The target was the tRNA threonylcarbamoyladenosine biosynthesis protein TsaE from Flavobacteriales, or possibly one domain of it.

Target sequence: MYSYKAHTVDDLIKPAKKIVSLINDHSIFTFKGDMGSGKTTLIGVVCKLLETEPASSPTYAIINSYKSTKIGDVFHFDCYRLNNQNEAIESGLDEIIYSGSPCFIEWADKIQNLLPNKFVEVKIEPHNTYRTITITL

Starting nanobody, numbered sequentially along the chain: QVQLQESGGGLVQPGGSLRLSCAASGFTSSIIAMRWYRQAPGEEREFVAFINFRRGTTNYADSVKGRFTISRDNGKNTLYLQMNSLKPEDTAVYFCVAVLSDNTLSWGQGTQVTVSS

Predicted starting complex, target first:
């Protein structure tokens, strides 16, 4: 378990570098936190380190794909608007989760039955003046 | 567990070709995708090529697209990287990587490719 304190966006570089290093051993990463906690912002820093397009929270798209010069195809899932697990399967999320490409998943509780047994959980907890980022294997 | 053994590296002149092999052993039915990475001295590790076993989808780093081809044999135990039109900047240790059905990665030891006149 790794824990980081972040006061500014620049402070996300350290936990983002740790997430990048864990891609060497894992392909599935969940990002847990309340709306506005900084999940999409942290994913954006990770994607910059991976030399991809900048990541953003998709308003109406569940799956965003990116190409990294460092690791190839990367997928960002925003499961917030999913109604049920059948919708996830019909959208092809299970195929992508088990494709072997890295996946960064927001609101993963919506698809808990589709997740593998092994994944990295990234938890973001806001406080008055900072955020705590906890990475659990 | 899956064990990976790379081979086929060596010294080659610019414009030449090499074919890297990656032999997988152990619980090979658990492999869902494979990748080639490379690392030059003093550099960060860099993606080269990817193949998904289910659909056979491939993708490549822009720096090698059109020159390198990832493939696997009919027995599904050996991964290949055909490298054509080699350049000095392709000099690196090349690593074979398997993504397993539990979404963890298994790494080979690496094989050296040196492109020099």
């Amino acid at each position: 378990m790794y824990s980081y304190k972040a006061h500014t966006v620049d402070d996300l570089i350290k936990p983002a570098k740790k997430i990048v290093s864990l891609i060497n051993d894992h392909s599935i990463f969940t990002f847990k936190g309340d709306m506005g906690s900084g999940k999409t912002t942290l994913i954006g820093v990770v994607c910059k380190l991976l030399e991809t397009e900048p990541a953003s929270s998709p308003t109406y798209a569940i799956i965003n794909s990116y190409k990294s010069t460092k690791i190839g195809d990367v997928f960002h899932f925003d499961c917030y608007r999913l109604n049920n697990q059948n919708e996830a399967i019909e959208s092809g999320l299970d195929e992508i989760i088990y494709s072997g490409s890295p996946c960064f998943i927001e609101w993963a509780d919506k698809i808990q039955n589709l997740l593998p047994n092994k994944f990295v959980e990234v938890k973001i907890e806001p406080h008055n003046t900072y955020r705590t980022i906890t990475i659990t294997l | 567990q899956v064990q990976l053994q790379e081979s086929g590296g060596g010294l080659v002149q610019p414009g030449g070709s090499l074919r890297l092999s990656c032999a997988a052993s152990g619980f090979t039915s658990s492999i869902i995708a494979m990748r080639w990475y490379r690392q030059a001295p003093g550099e960060e590790r860099e993606f080269v090529a990817f193949i998904n076993f289910r659909r056979g989808t491939t993708n490549y780093a822009d720096s090698v697209k059109g020159r390198f081809t990832i493939s696997r044999d009919n027995g599904k135990n050996t991964l290949y990287l055909q490298m054509n039109s080699l350049k000095p900047e392709d000099t690196a240790v090349y690593f074979c990587v398997a993504v397993l059905s539990d979404n963890t990665l298994s790494w080979g030891q690496g094989t050296q490719v040196t492109v020099s006149s």

All structures were predictions, and every effect on binding was computed from them rather than measured.

The first step was Leu105Ile in CDR3, and computed binding fell sharply. The binder's Leu105 had packed against target Asn24, Asp25 and His26, with a backbone-to-backbone hydrogen bond to Asp25. The variant could not be placed on the target reliably. Isoleucine is as hydrophobic as leucine but branches closer to the backbone, so shape probably mattered here. The starting design remained the incumbent.

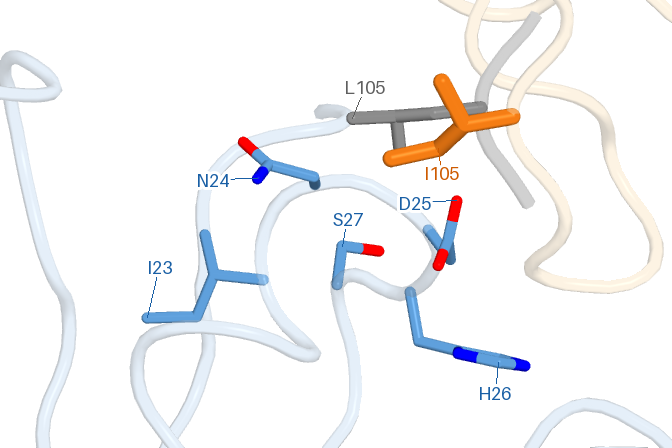
Leu105Ile beside target residues Ile23 to Ser27, with the old side chain gray, the new one orange and the target's residues blue. These views use one predicted model apiece and draw its polar contacts as dashes; the text goes by what most predictions agree on, which may be fewer bonds.

Leu105Phe raised computed binding and became the incumbent. Phenylalanine kept the packing on target Asn24, Asp25 and His26 and also reached Ser27, though the backbone bond to Asp25 disappeared. Elsewhere, binder Tyr37 gained packing on target Asn24, and binder Asn59 on Gly72 and Asp73. The binder lost its Arg35 contact with target Pro102, along with the Glu44 salt bridge and Phe47 backbone bond to target Lys70. The flat ring may have covered this helix-to-loop junction more fully.

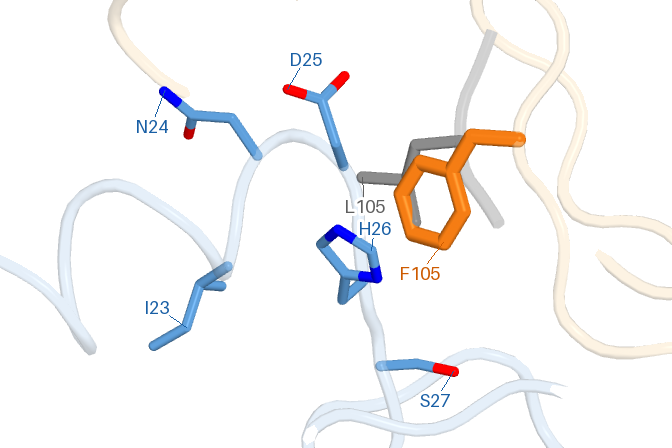
Leu105Phe with target Asn24, Asp25, His26 and Ser27.

With Phe105Arg, computed binding dropped steeply, and Phe105 stayed. The ring's packing on target Asn24 through Ser27 gave way to an uncertain placement of the whole binder. Although target Asp25 offered an opposite charge, the site appeared to prefer a suitably shaped nonpolar group to a flexible, charged one.

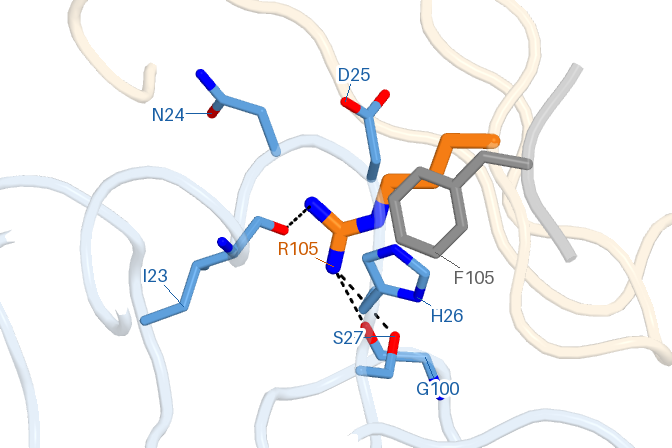
Phe105Arg near target Ile23 to Ser27 and Gly100.

Next door in CDR3, Thr104Phe lowered computed binding and was not kept. Threonine and phenylalanine both packed on target Lys118, so the larger side chain found no new partner. The contacts did not explain the decline.

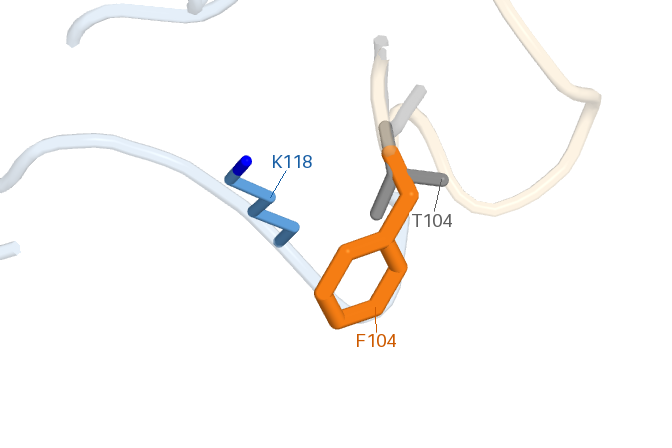
Thr104Phe beside target Lys118.

Arg35Ile, in CDR1, sent computed binding far down and was dropped. The binder's arginine had hydrogen-bonded to the backbone of target Gly100, whereas the variant had no dependable bound position. A short hydrocarbon side chain cannot donate that bond, which may have helped anchor the binder to this loop.

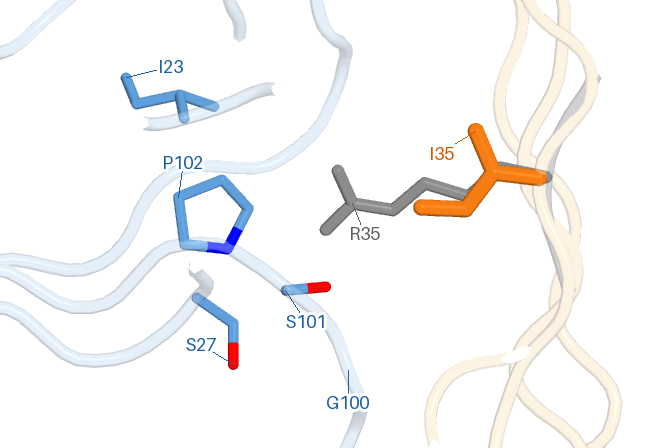
Arg35Ile laid onto the incumbent's pose, with target Ile23, Ser27, Gly100, Ser101 and Pro102.

Computed binding also went down heavily with Asn52Leu in CDR2. The binder's asparagine had formed a hydrogen bond to the backbone of target Ser99, and with leucine the complex was too uncertain to interpret. The loop's backbone probably suited a small polar amide better than a nonpolar group of similar size. Asn52 was retained.

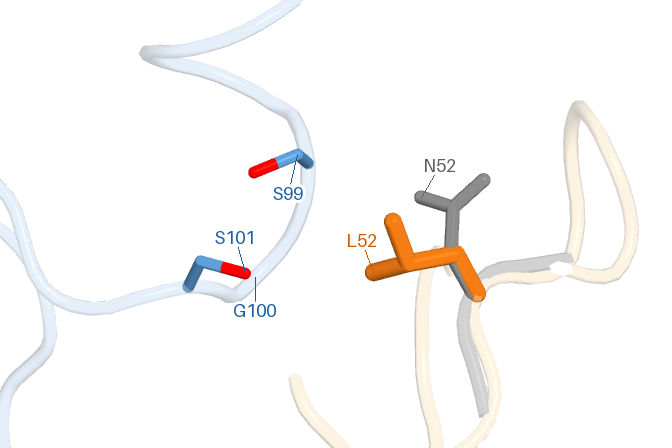
Asn52Leu laid onto the incumbent's pose, beside target Ser99, Gly100 and Ser101.

Phe50Thr, also in CDR2, caused a large fall in computed binding and was rejected. Binder Phe50 had rested on target Gly100, but threonine yielded no credible docking. Glycine has no side chain, so the binder must supply the bulk to meet it, and threonine was probably too short.

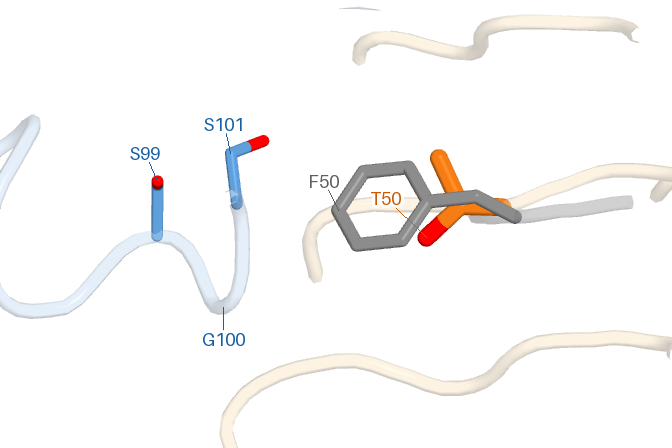
Phe50Thr facing target Ser99, Gly100 and Ser101.

After Ala33Tyr in CDR1, computed binding was much lower, and the incumbent stood. The binder's alanine had only grazed target Ser99 and Gly100, and the tyrosine variant had no trustworthy pose. The light contact may have concealed a tight space with no room for a ring.

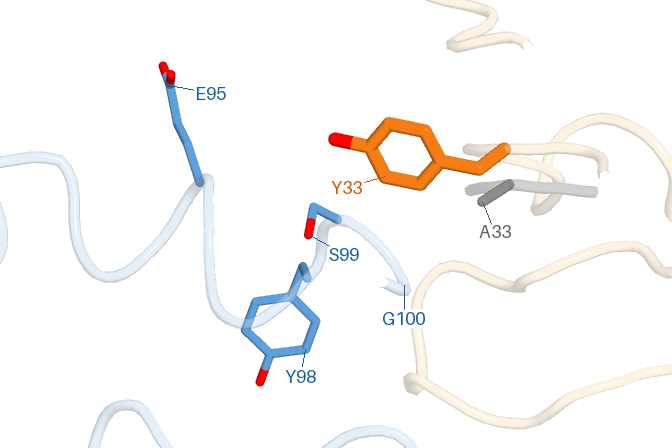
Ala33Tyr near target Glu95, Tyr98, Ser99 and Gly100.

Computed binding went up with Phe50Leu, which was carried forward. Leucine packed on target Gly100 as phenylalanine had. Binder Asn52 gained packing on target Ser99 and binder Asn59 a hydrogen bond to the backbone of target Asp73, while binder Phe47 lost contact with target Lys70. Leucine seemed to retain the nonpolar reach that threonine lacked while letting its neighbors settle closer than the ring had allowed.

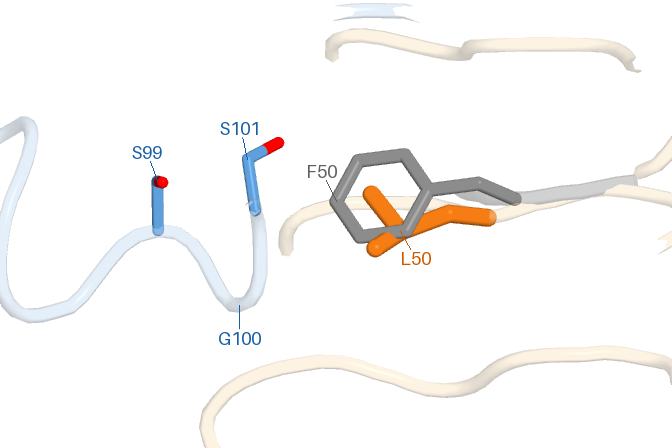
Phe50Leu facing target Ser99, Gly100 and Ser101.

Asn59His, in CDR2, cut computed binding severely and was discarded. The binder's asparagine had packed on target Gly72 and Asp73 and hydrogen-bonded to both the side chain and backbone of Asp73. The variant took a different pose, with histidine against target Asn86, Ile89 and Glu90 and hydrogen-bonded to Glu90. The bulkier ring probably could not reproduce the amide's geometry at the original strand.

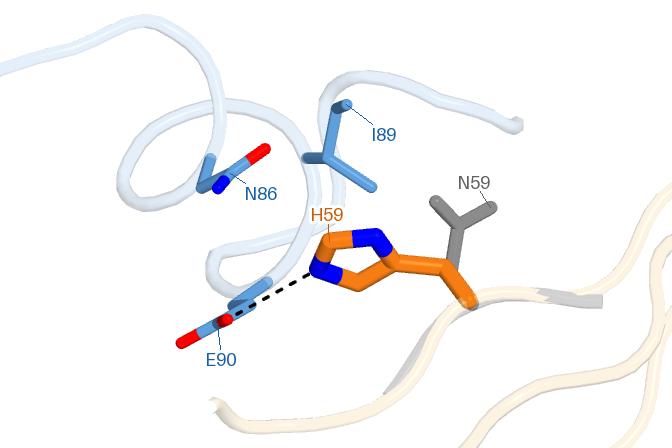
Asn59His with the incumbent laid onto the variant's pose, beside target Asn86, Ile89 and Glu90.

Asn103Gly in CDR3 increased computed binding and gave a new incumbent. The binder's asparagine had hydrogen-bonded to target Ser27 and to the backbones of Ser27 and Lys118, and had packed on Ile28, Pro116 and Lys118. Glycine merely brushed target Asp25, Pro116 and Lys118. However, binder Asp102 gained backbone-to-backbone hydrogen bonds with target Asn117 and Lys118, and binder Tyr37 a hydrogen bond to target Asn24, while a salt bridge between binder Arg45 and target Asp25 was lost. Glycine's small size and flexibility may have let CDR3 pair with the target's backbone, outweighing the contacts given up.

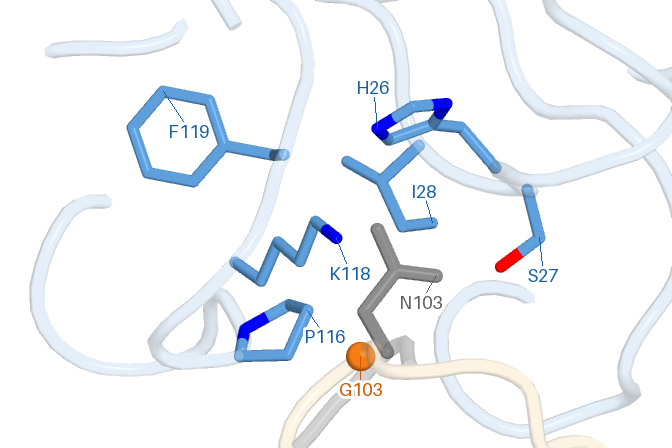
Asn103Gly among target His26, Ser27, Ile28, Pro116, Lys118 and Phe119.

Leu50Thr brought computed binding down a long way, so Leu50 stayed. Leucine had packed on target Gly100, while threonine held no consistent contact. The binder also lost hydrogen bonds from Arg35 to the target's Ile23 backbone and from Tyr37 to target Asn24, plus the packing of Asn52 on target Ser99. As with Phe50Thr, too little bulk here apparently loosened the surrounding interface.

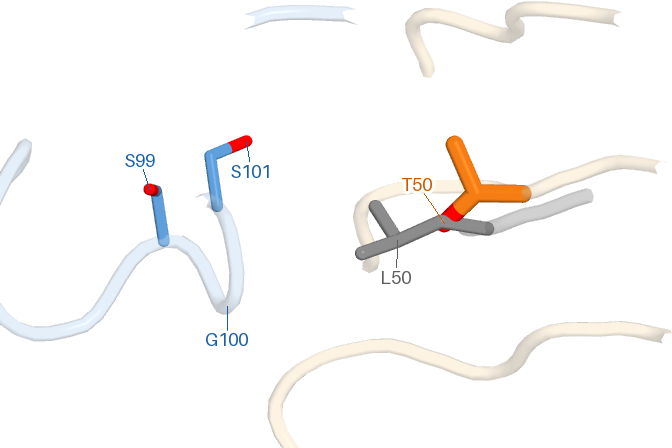
Leu50Thr facing target Ser99, Gly100 and Ser101.

For Gly103Tyr, the decrease in computed binding was large, and the mutation was set aside. Glycine had lain lightly against target Asp25, Pro116 and Lys118; with tyrosine, no reliable complex emerged. The order of glycine, then asparagine, then tyrosine suggested that bulk here hindered the approach of CDR3.

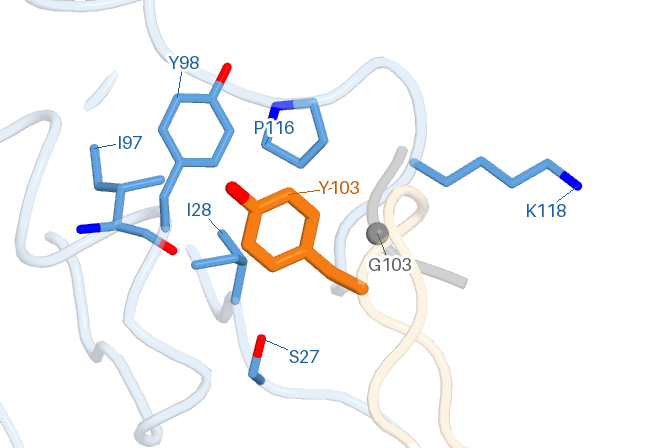
Gly103Tyr near target Ser27, Ile28, Ile97, Tyr98, Pro116 and Lys118.

Arg35Met drove computed binding sharply down and was not adopted. In the incumbent, the arginine hydrogen-bonded to the backbones of both target Ile23 and Gly100. The variant bound in another pose, where methionine only skimmed target Asn113 and Leu114. A long, flexible side chain was apparently insufficient without hydrogen-bond donors at its tip.

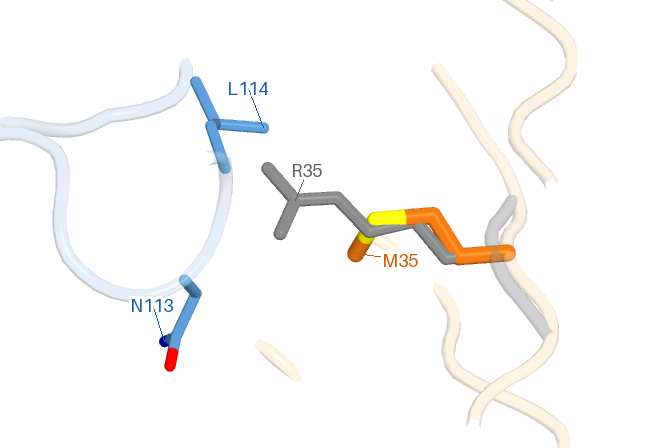
Arg35Met with the incumbent laid onto the variant's pose, near target Asn113 and Leu114.

Computed binding dropped greatly with Arg35Ala too, leaving the incumbent unchanged. The bonds to the target's Ile23 and Gly100 backbones were gone, the pose changed, and alanine made no lasting contact. Isoleucine, methionine and alanine differed in size but all lacked arginine's charge and donors, pointing to that chemistry as the likely requirement.

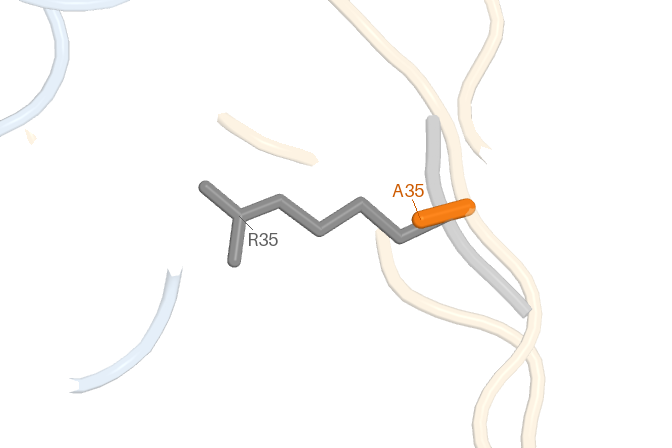
Arg35Ala with the incumbent laid onto the variant's pose, with no target residue close enough to be drawn.

The best design overall was Phe50Leu+Asn103Gly+Leu105Phe. Its computed binding was far above that of the starting nanobody, and its interface was predicted with confidence.

Final sequence: QVQLQESGGGLVQPGGSLRLSCAASGFTSSIIAMRWYRQAPGEEREFVALINFRRGTTNYADSVKGRFTISRDNGKNTLYLQMNSLKPEDTAVYFCVAVLSDGTFSWGQGTQVTVSS

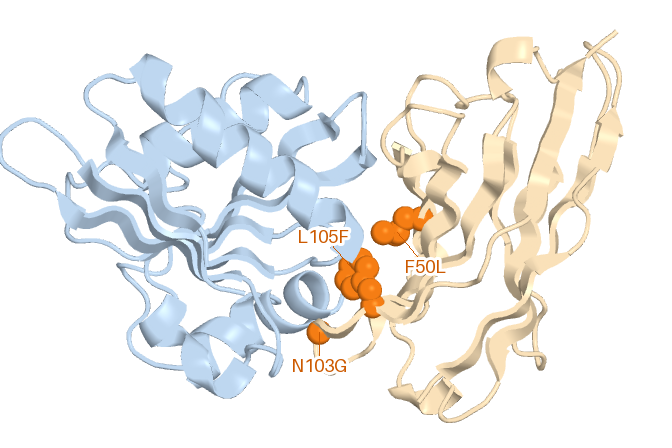
The whole final complex, with the target pale blue, the binder pale orange and the side chains that differ from the start as orange spheres.

The predictions favored a binder fitted closely around the target's Ser99 and Gly100, with Arg35 bonding to the Ile23 and Gly100 backbones, a medium-sized hydrophobic leucine at 50, a small alanine at 33 and a polar asparagine at 52. They also favored the compact amide of binder Asn59 against the target's Gly72 and Asp73. In CDR3, the preference was for a phenylalanine ring at 105 over target Asn24 to Ser27, threonine at 104, and glycine at 103, which accompanied backbone pairing of binder Asp102 with target Asn117 and Lys118. Further contacts, including binder Tyr37 and Trp107 on target Asn24 and the salt bridge from binder Arg55 to target Glu95, were not tested by mutation. The predictions argued against nonpolar replacements at binder positions 35 and 52, threonine at 50, histidine at 59, large rings at 33, 103 and 104, and isoleucine or arginine at 105.